# Mutating a helical minibinder against a Nocardia TY-Chap domain

The starting design is an 85-residue helical minibinder that lays its third and fourth helices across strands of the TY-Chap N-terminal domain-containing protein from Nocardia nova. All structures and effects here are computed, from predicted complexes assessed at their interface, and none is measured.

Target: MDEVVALVRRTLAATTGDGDDVAVLTAGAGFVQWLGYPDAVQIEITHPALAQRKSWWRRSSPPNPLREAKIAALTDLGFTQGPVNYGREISTTELDWDQIAAIIASVLDRVLDVRDADSISIETF

Starting design: REWEGMSLDELKERILKVLDEYEEYIYENIPEGDIDEMVDLINEARDETDEAIDDDLVALMKFVARIIFKIGFNADEFAQEVEAA

Modelled complex:
Amino acid sequence: MDEVVALVRRTLAATTGDGDDVAVLTAGAGFVQWLGYPDAVQIEITHPALAQRKSWWRRSSPPNPLREAKIAALTDLGFTQGPVNYGREISTTELDWDQIAAIIASVLDRVLDVRDADSISIETF
Amino acid sequence: REWEGMSLDELKERILKVLDEYEEYIYENIPEGDIDEMVDLINEARDETDEAIDDDLVALMKFVARIIFKIGFNADEFAQEVEAA
């Protein structure tokens, strides 16, 4: 976890200053991406397990404990469902960059199931 | 990334070409209540490119990122499509 937090913190530093502005962290089938500003970050997350699509012949989806657990983790971390992805915008007047990095690392752990920083593919631009 | 060696005009043209393909995706995938906002963002990108948009590459990429985040697309996959256009 500390290694993942450090990775996220460095990526935030690279994308919230004068350099790049966008980060995409891919782990398995899911990704976390963000748009950085000097004093804020707009974060978006998706994973296939978050998808819910009911067929026209079923009135309700069967319970999905994996999906429910990931949604609960996102809710605990302050994320809300947007049109397609879950998202959160965080200002540095609310949380400092170390705290923001810890939140993103928690998403990588609890939602994308990251155990090892080596499993994360990073693109910034 | 390959666009770092492109002129701004060429990059804008490629971005718009790729964005044109997303209109059908929006109608097929975006919740009904958000469709007008997505279409408005795409049309703003076209207007800004045809007029006095800020020529700073950073401002352009931030504007594009707003669009692709709103439609839920992976930003790196979008960037690869622009590079291939």

The binder's Phe69 sits centrally, against the target's Val22, Gln33, Trp34, Leu35 and Glu44. Just beyond it, the backbones of Phe73 and Ala75 hydrogen-bond to target Gln33. On the flanks, binder Lys62 pairs with target Asp21 and binder Arg1 with target Glu123. Each mutant is compared with the parent sequence, meaning the best design up to that point.

## E24D and A75P

Predicted affinity falls with E24D and A75P. The binder's Glu24, in helix 1, has no lasting contact with the target, while Ala75 bonds to target Gln33 through its backbone. Proline lacks an amide hydrogen and could disturb that bond, but the mutant cannot be placed reliably and neither mutation is isolated.

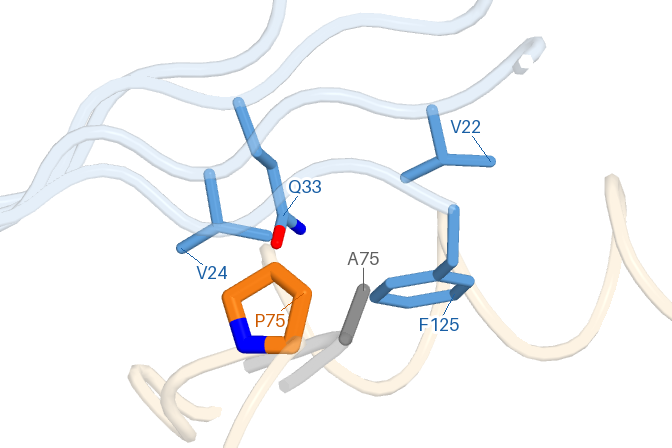
A75P overlaid on the parent's pose near target Val22, Val24, Gln33 and Phe125, with the old side chain gray, the new one orange and target residues blue. In every panel, a dashed line is a polar contact in that particular model; only those that persist from model to model count as bonds in the text.

## R1H and R66K

Combining R1H with R66K lowers predicted affinity. In the parent, Arg1 pairs with target Glu123 and touches Phe125, and Arg66 leans on target Leu35. Histidine is shorter and mostly neutral, so the salt bridge is probably lost, though the mutant's pose is too uncertain to tell.

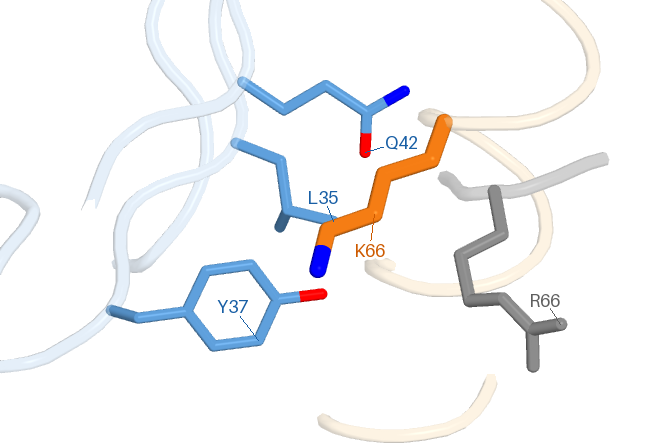
R66K overlaid on the parent's pose, with target Leu35, Tyr37 and Gln42.

## M61D and K62V

With M61D and K62V, predicted affinity drops. Met61 has no consistent partner, but Lys62 forms a salt bridge with target Asp21. The mutations remove that positive charge and add a negative one next door, plausibly a poor match for an acidic patch. No dependable pose emerges to confirm it.

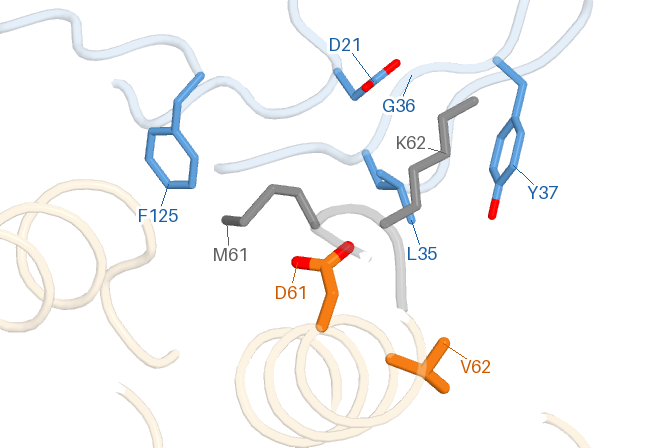
K62V and M61D overlaid on the parent's pose, near target Asp21, Leu35, Tyr37 and Phe125.

## F69L and A75M

The F69L and A75M mutant falls in predicted affinity. Leucine offers less surface than Phe69 spreads over target Gln33, Trp34 and Leu35, and methionine adds bulk where the backbone meets Gln33. Either could matter, and the modelled placement is unreliable.

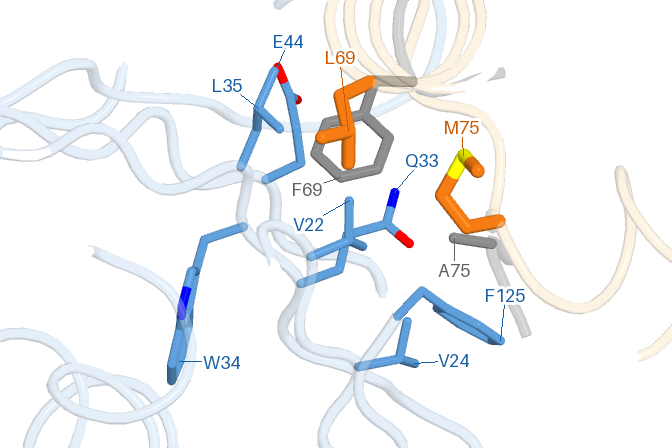
F69L and A75M with target Val22, Val24, Gln33, Trp34, Leu35 and Phe125.

## A65Q and I71Q

A65Q together with I71Q reduces predicted affinity. In the parent, Ala65 only grazes target Val22 and Ile71 just brushes target Val84. Polar glutamines may suit these hydrophobic neighbours poorly or unsettle helix 3, but the mutant has no trustworthy pose.

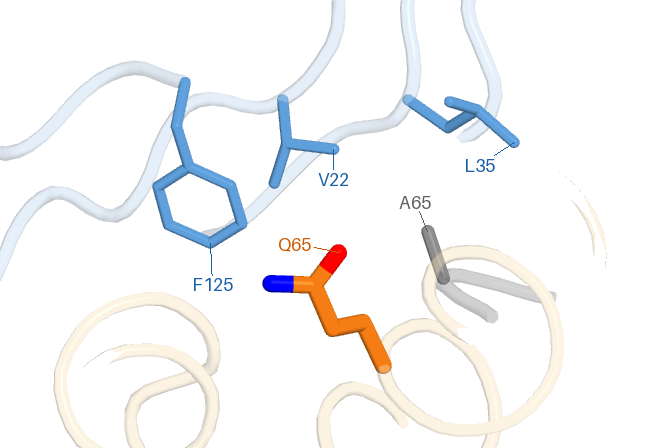
A65Q overlaid on the parent's pose beside target Val22, Leu35 and Phe125.

## F69Y and N74P

Predicted affinity declines for F69Y with N74P. Tyrosine adds a hydroxyl to the central ring, and proline stiffens the loop where Asn74 rests against target Phe31. The docking becomes uncertain, and the two effects cannot be separated.

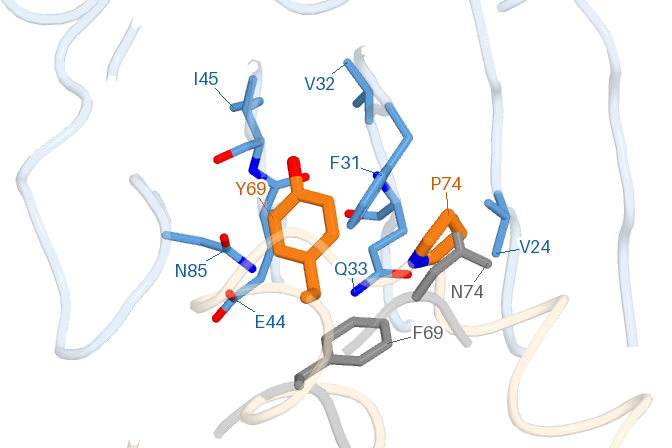
F69Y and N74P overlaid on the parent's pose, near target Phe31, Gln33, Glu44 and Asn85.

## F69N

F69N alone brings predicted affinity down. The pose is again doubtful, but this time a single position is responsible. A small polar amide presumably cannot cover the surface that the phenyl ring occupies around target Trp34 and Leu35.

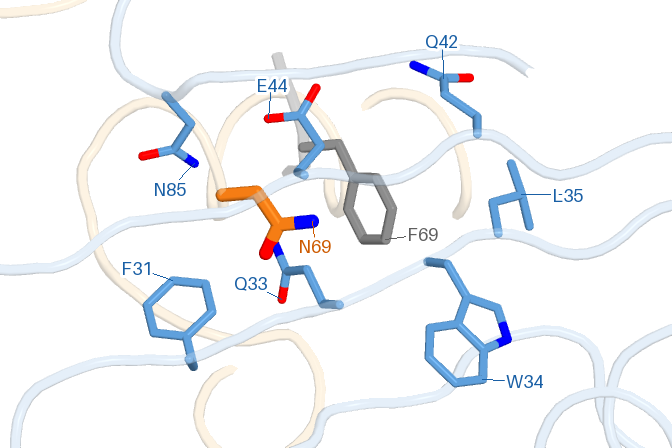
F69N overlaid on the parent's pose, with target Gln33, Trp34, Leu35 and Glu44.

## F69Y

On its own, F69Y lowers predicted affinity and leaves the binder without a convincing placement. Aromatic character is therefore not sufficient. The ring's site beside target Gln33 and Glu44 may have little room for a hydroxyl, or may not repay the cost of burying one.

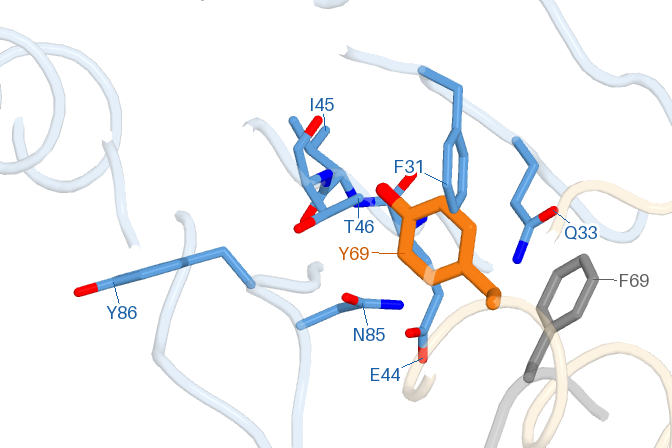
F69Y overlaid on the parent's pose, near target Phe31, Gln33, Glu44 and Asn85.

## A75N and D76H

A75N paired with D76H gives a fall in predicted affinity. Asp76 touches target Val24 and lies close to the like-charged Glu123, so removing its charge looks attractive. However, acidic residues often stabilize the start of a helix, and Ala75 changes too. With no reliable pose, the cause stays open.

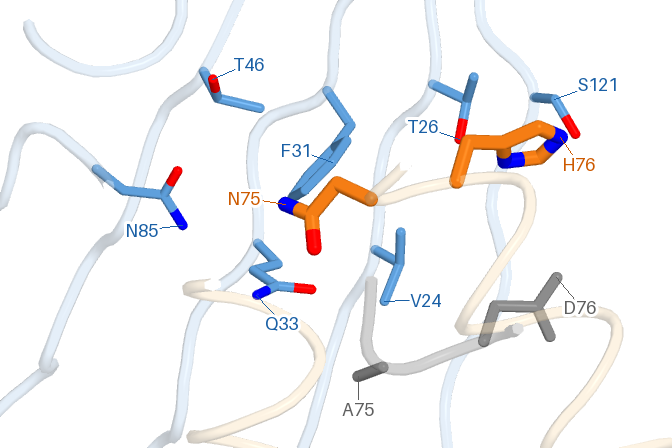
D76H and A75N overlaid on the parent's pose, near target Val24, Thr26, Phe31 and Gln33.

## R1H and L57N

Predicted affinity rises sharply with R1H and L57N, and this mutant becomes the parent sequence. His1 hydrogen-bonds to target Glu123, replacing arginine's salt bridge and its contact with Phe125. Position 57, in helix 3, has no persistent target contact as either leucine or asparagine.

Elsewhere, binder Arg66 gains a salt bridge to target Asp21, Phe69 reaches target Gln42, and Phe73 meets target Val84. The binder seems to settle differently, perhaps through an indirect effect of Asn57, although neither mutation is tested alone.

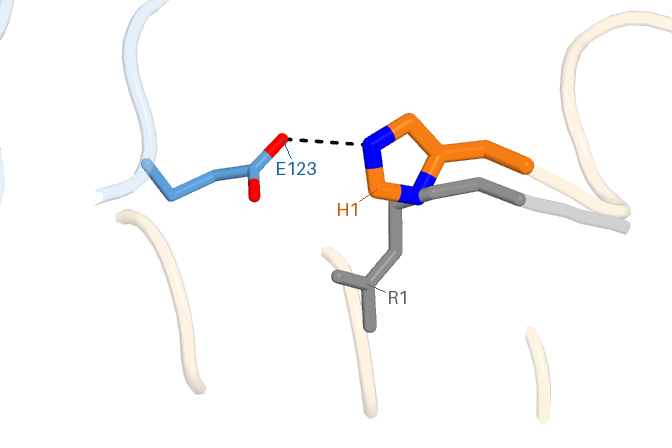
R1H beside target Glu123, with the earlier binder overlaid on the new pose.

## R66K and F69Y

R66K with F69Y sends predicted affinity steeply down. Lys66 keeps the salt bridge to target Asp21 and the contact with Leu35, and adds Val22. Tyr69 keeps most of the ring's neighbours and hydrogen-bonds to the backbone of target Gln42. These contacts do not explain the loss, though tyrosine is the likelier suspect given its earlier result alone.

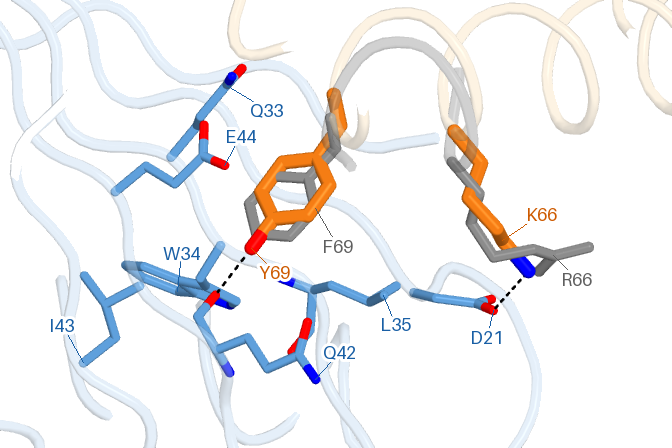
F69Y and R66K with target Asp21, Gln33, Trp34, Leu35, Gln42 and Glu44.

## F69M and A75D

A large fall in predicted affinity follows F69M and A75D. Flexible methionine replaces the flat central ring, and aspartate brings a charge to the spot where Ala75 bonds to target Gln33. Both are plausible costs, but the mutant's position is too poorly defined to distinguish them.

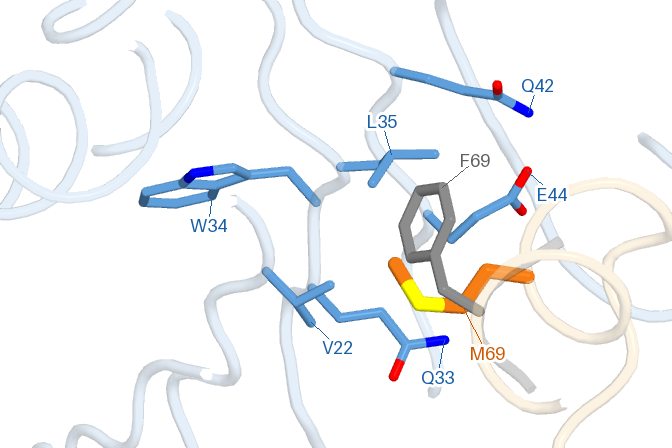
F69M among target Val22, Gln33, Trp34, Leu35, Gln42 and Glu44.

## A75P

Made alone, A75P raises predicted affinity and is carried forward. The backbone hydrogen bond from position 75 to target Gln33 disappears, and the proline ring nestles against target Val22, Val24 and Phe125. That hydrophobic contact apparently outweighs the bond, and proline generally fits well at the start of a helix. Its earlier showing may reflect the accompanying E24D or the different parent.

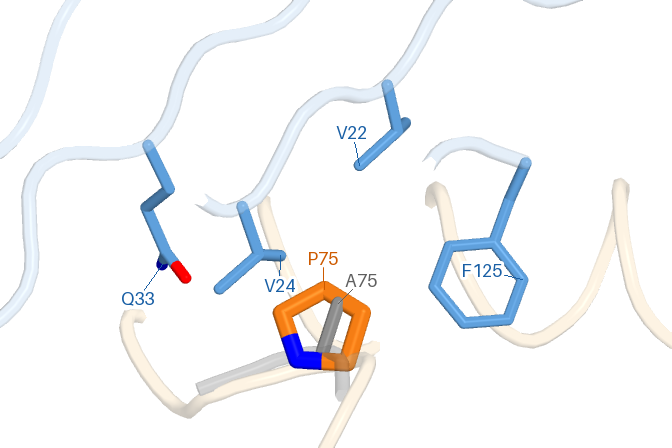
A75P with target Val22, Val24, Gln33 and Phe125.

## F69M and K70Q

Predicted affinity decreases with F69M and K70Q. Met69 covers much the same site as phenylalanine, gaining target Val22 and losing Gln42, while Gln70 rests on target Leu35, which Lys70 hardly reached. A flexible chain may fill the site less well than a rigid ring, though the lost positive charge could also contribute.

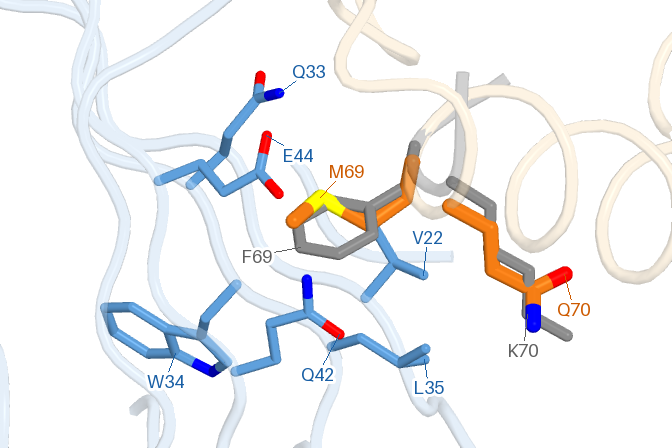
F69M and K70Q near target Val22, Gln33, Trp34, Leu35, Gln42 and Glu44.

## E13R

E13R leaves predicted affinity essentially unchanged, so the parent sequence stays. Neither side chain engages the target from this position in helix 1, which probably explains why a charge reversal matters so little.

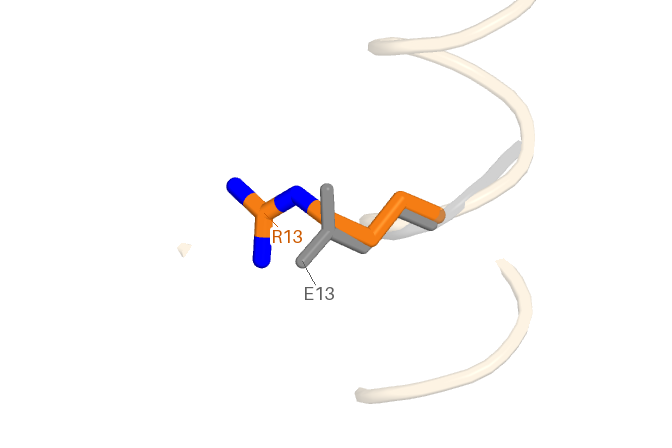
E13R, with no target residue close enough to be drawn.

## H1R and R66K

With H1R and R66K, predicted affinity rises, and both are kept. The restored Arg1 turns the hydrogen bond with target Glu123 back into a salt bridge and also bonds to the backbone of Thr124. Lys66 preserves arginine's contacts with target Asp21 and Leu35, while binder Lys62 gains a hydrogen bond to the backbone of target Gly19. The new bonds suggest that Arg1 contributes, but the pair is not separated.

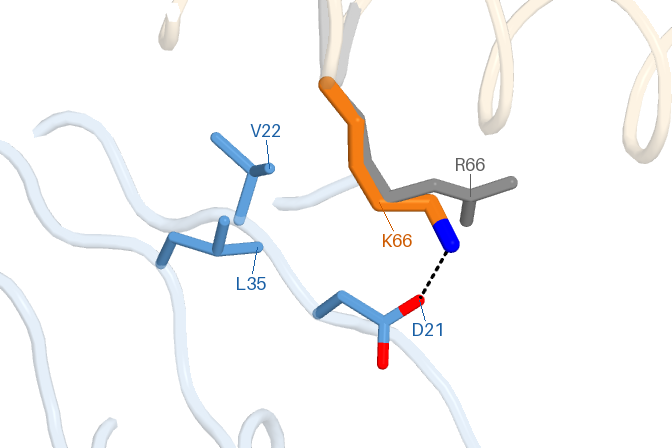
R66K with target Asp21, Val22 and Leu35.

## The final design

This last mutant is the best overall. It differs from the start by L57N, R66K and A75P, with much higher predicted affinity and a confidently modelled interface.

Final design: REWEGMSLDELKERILKVLDEYEEYIYENIPEGDIDEMVDLINEARDETDEAIDDDNVALMKFVAKIIFKIGFNPDEFAQEVEAA

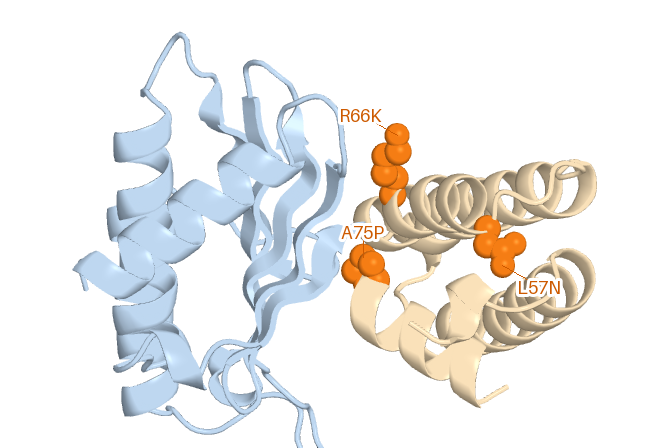
The final complex, with the target pale blue, the binder pale orange and side chains that differ from the start as orange spheres.

## What this target wants

The predictions favor phenylalanine at binder position 69, lying across target Gln33, Trp34, Leu35, Gln42 and Glu44. Asparagine and tyrosine each lower predicted affinity alone, as do leucine and methionine in double mutants. They also favor proline at 75, against the hydrophobic patch of target Val22, Val24 and Phe125. Binder Trp3, Met61, Ala65 and Ala79 add nonpolar contact with Phe125, and the backbones of Gly72 and Phe73 bond to target Asn85 and Gln33, respectively.

The target's acidic flanks appear to suit positive side chains: Arg1 for Glu123, Lys62 for Asp20, and lysine or arginine at 66 for Asp21. Asn57 is worth keeping despite lying outside the interface, since it arrives with the large predicted gain, though its role is unproven.

The predictions argue most clearly against replacing Phe69. On the weaker evidence of double mutants, they also discourage removing the charge at 62, putting polar residues at 61, 65 or 71, and using aspartate, asparagine or methionine at 75.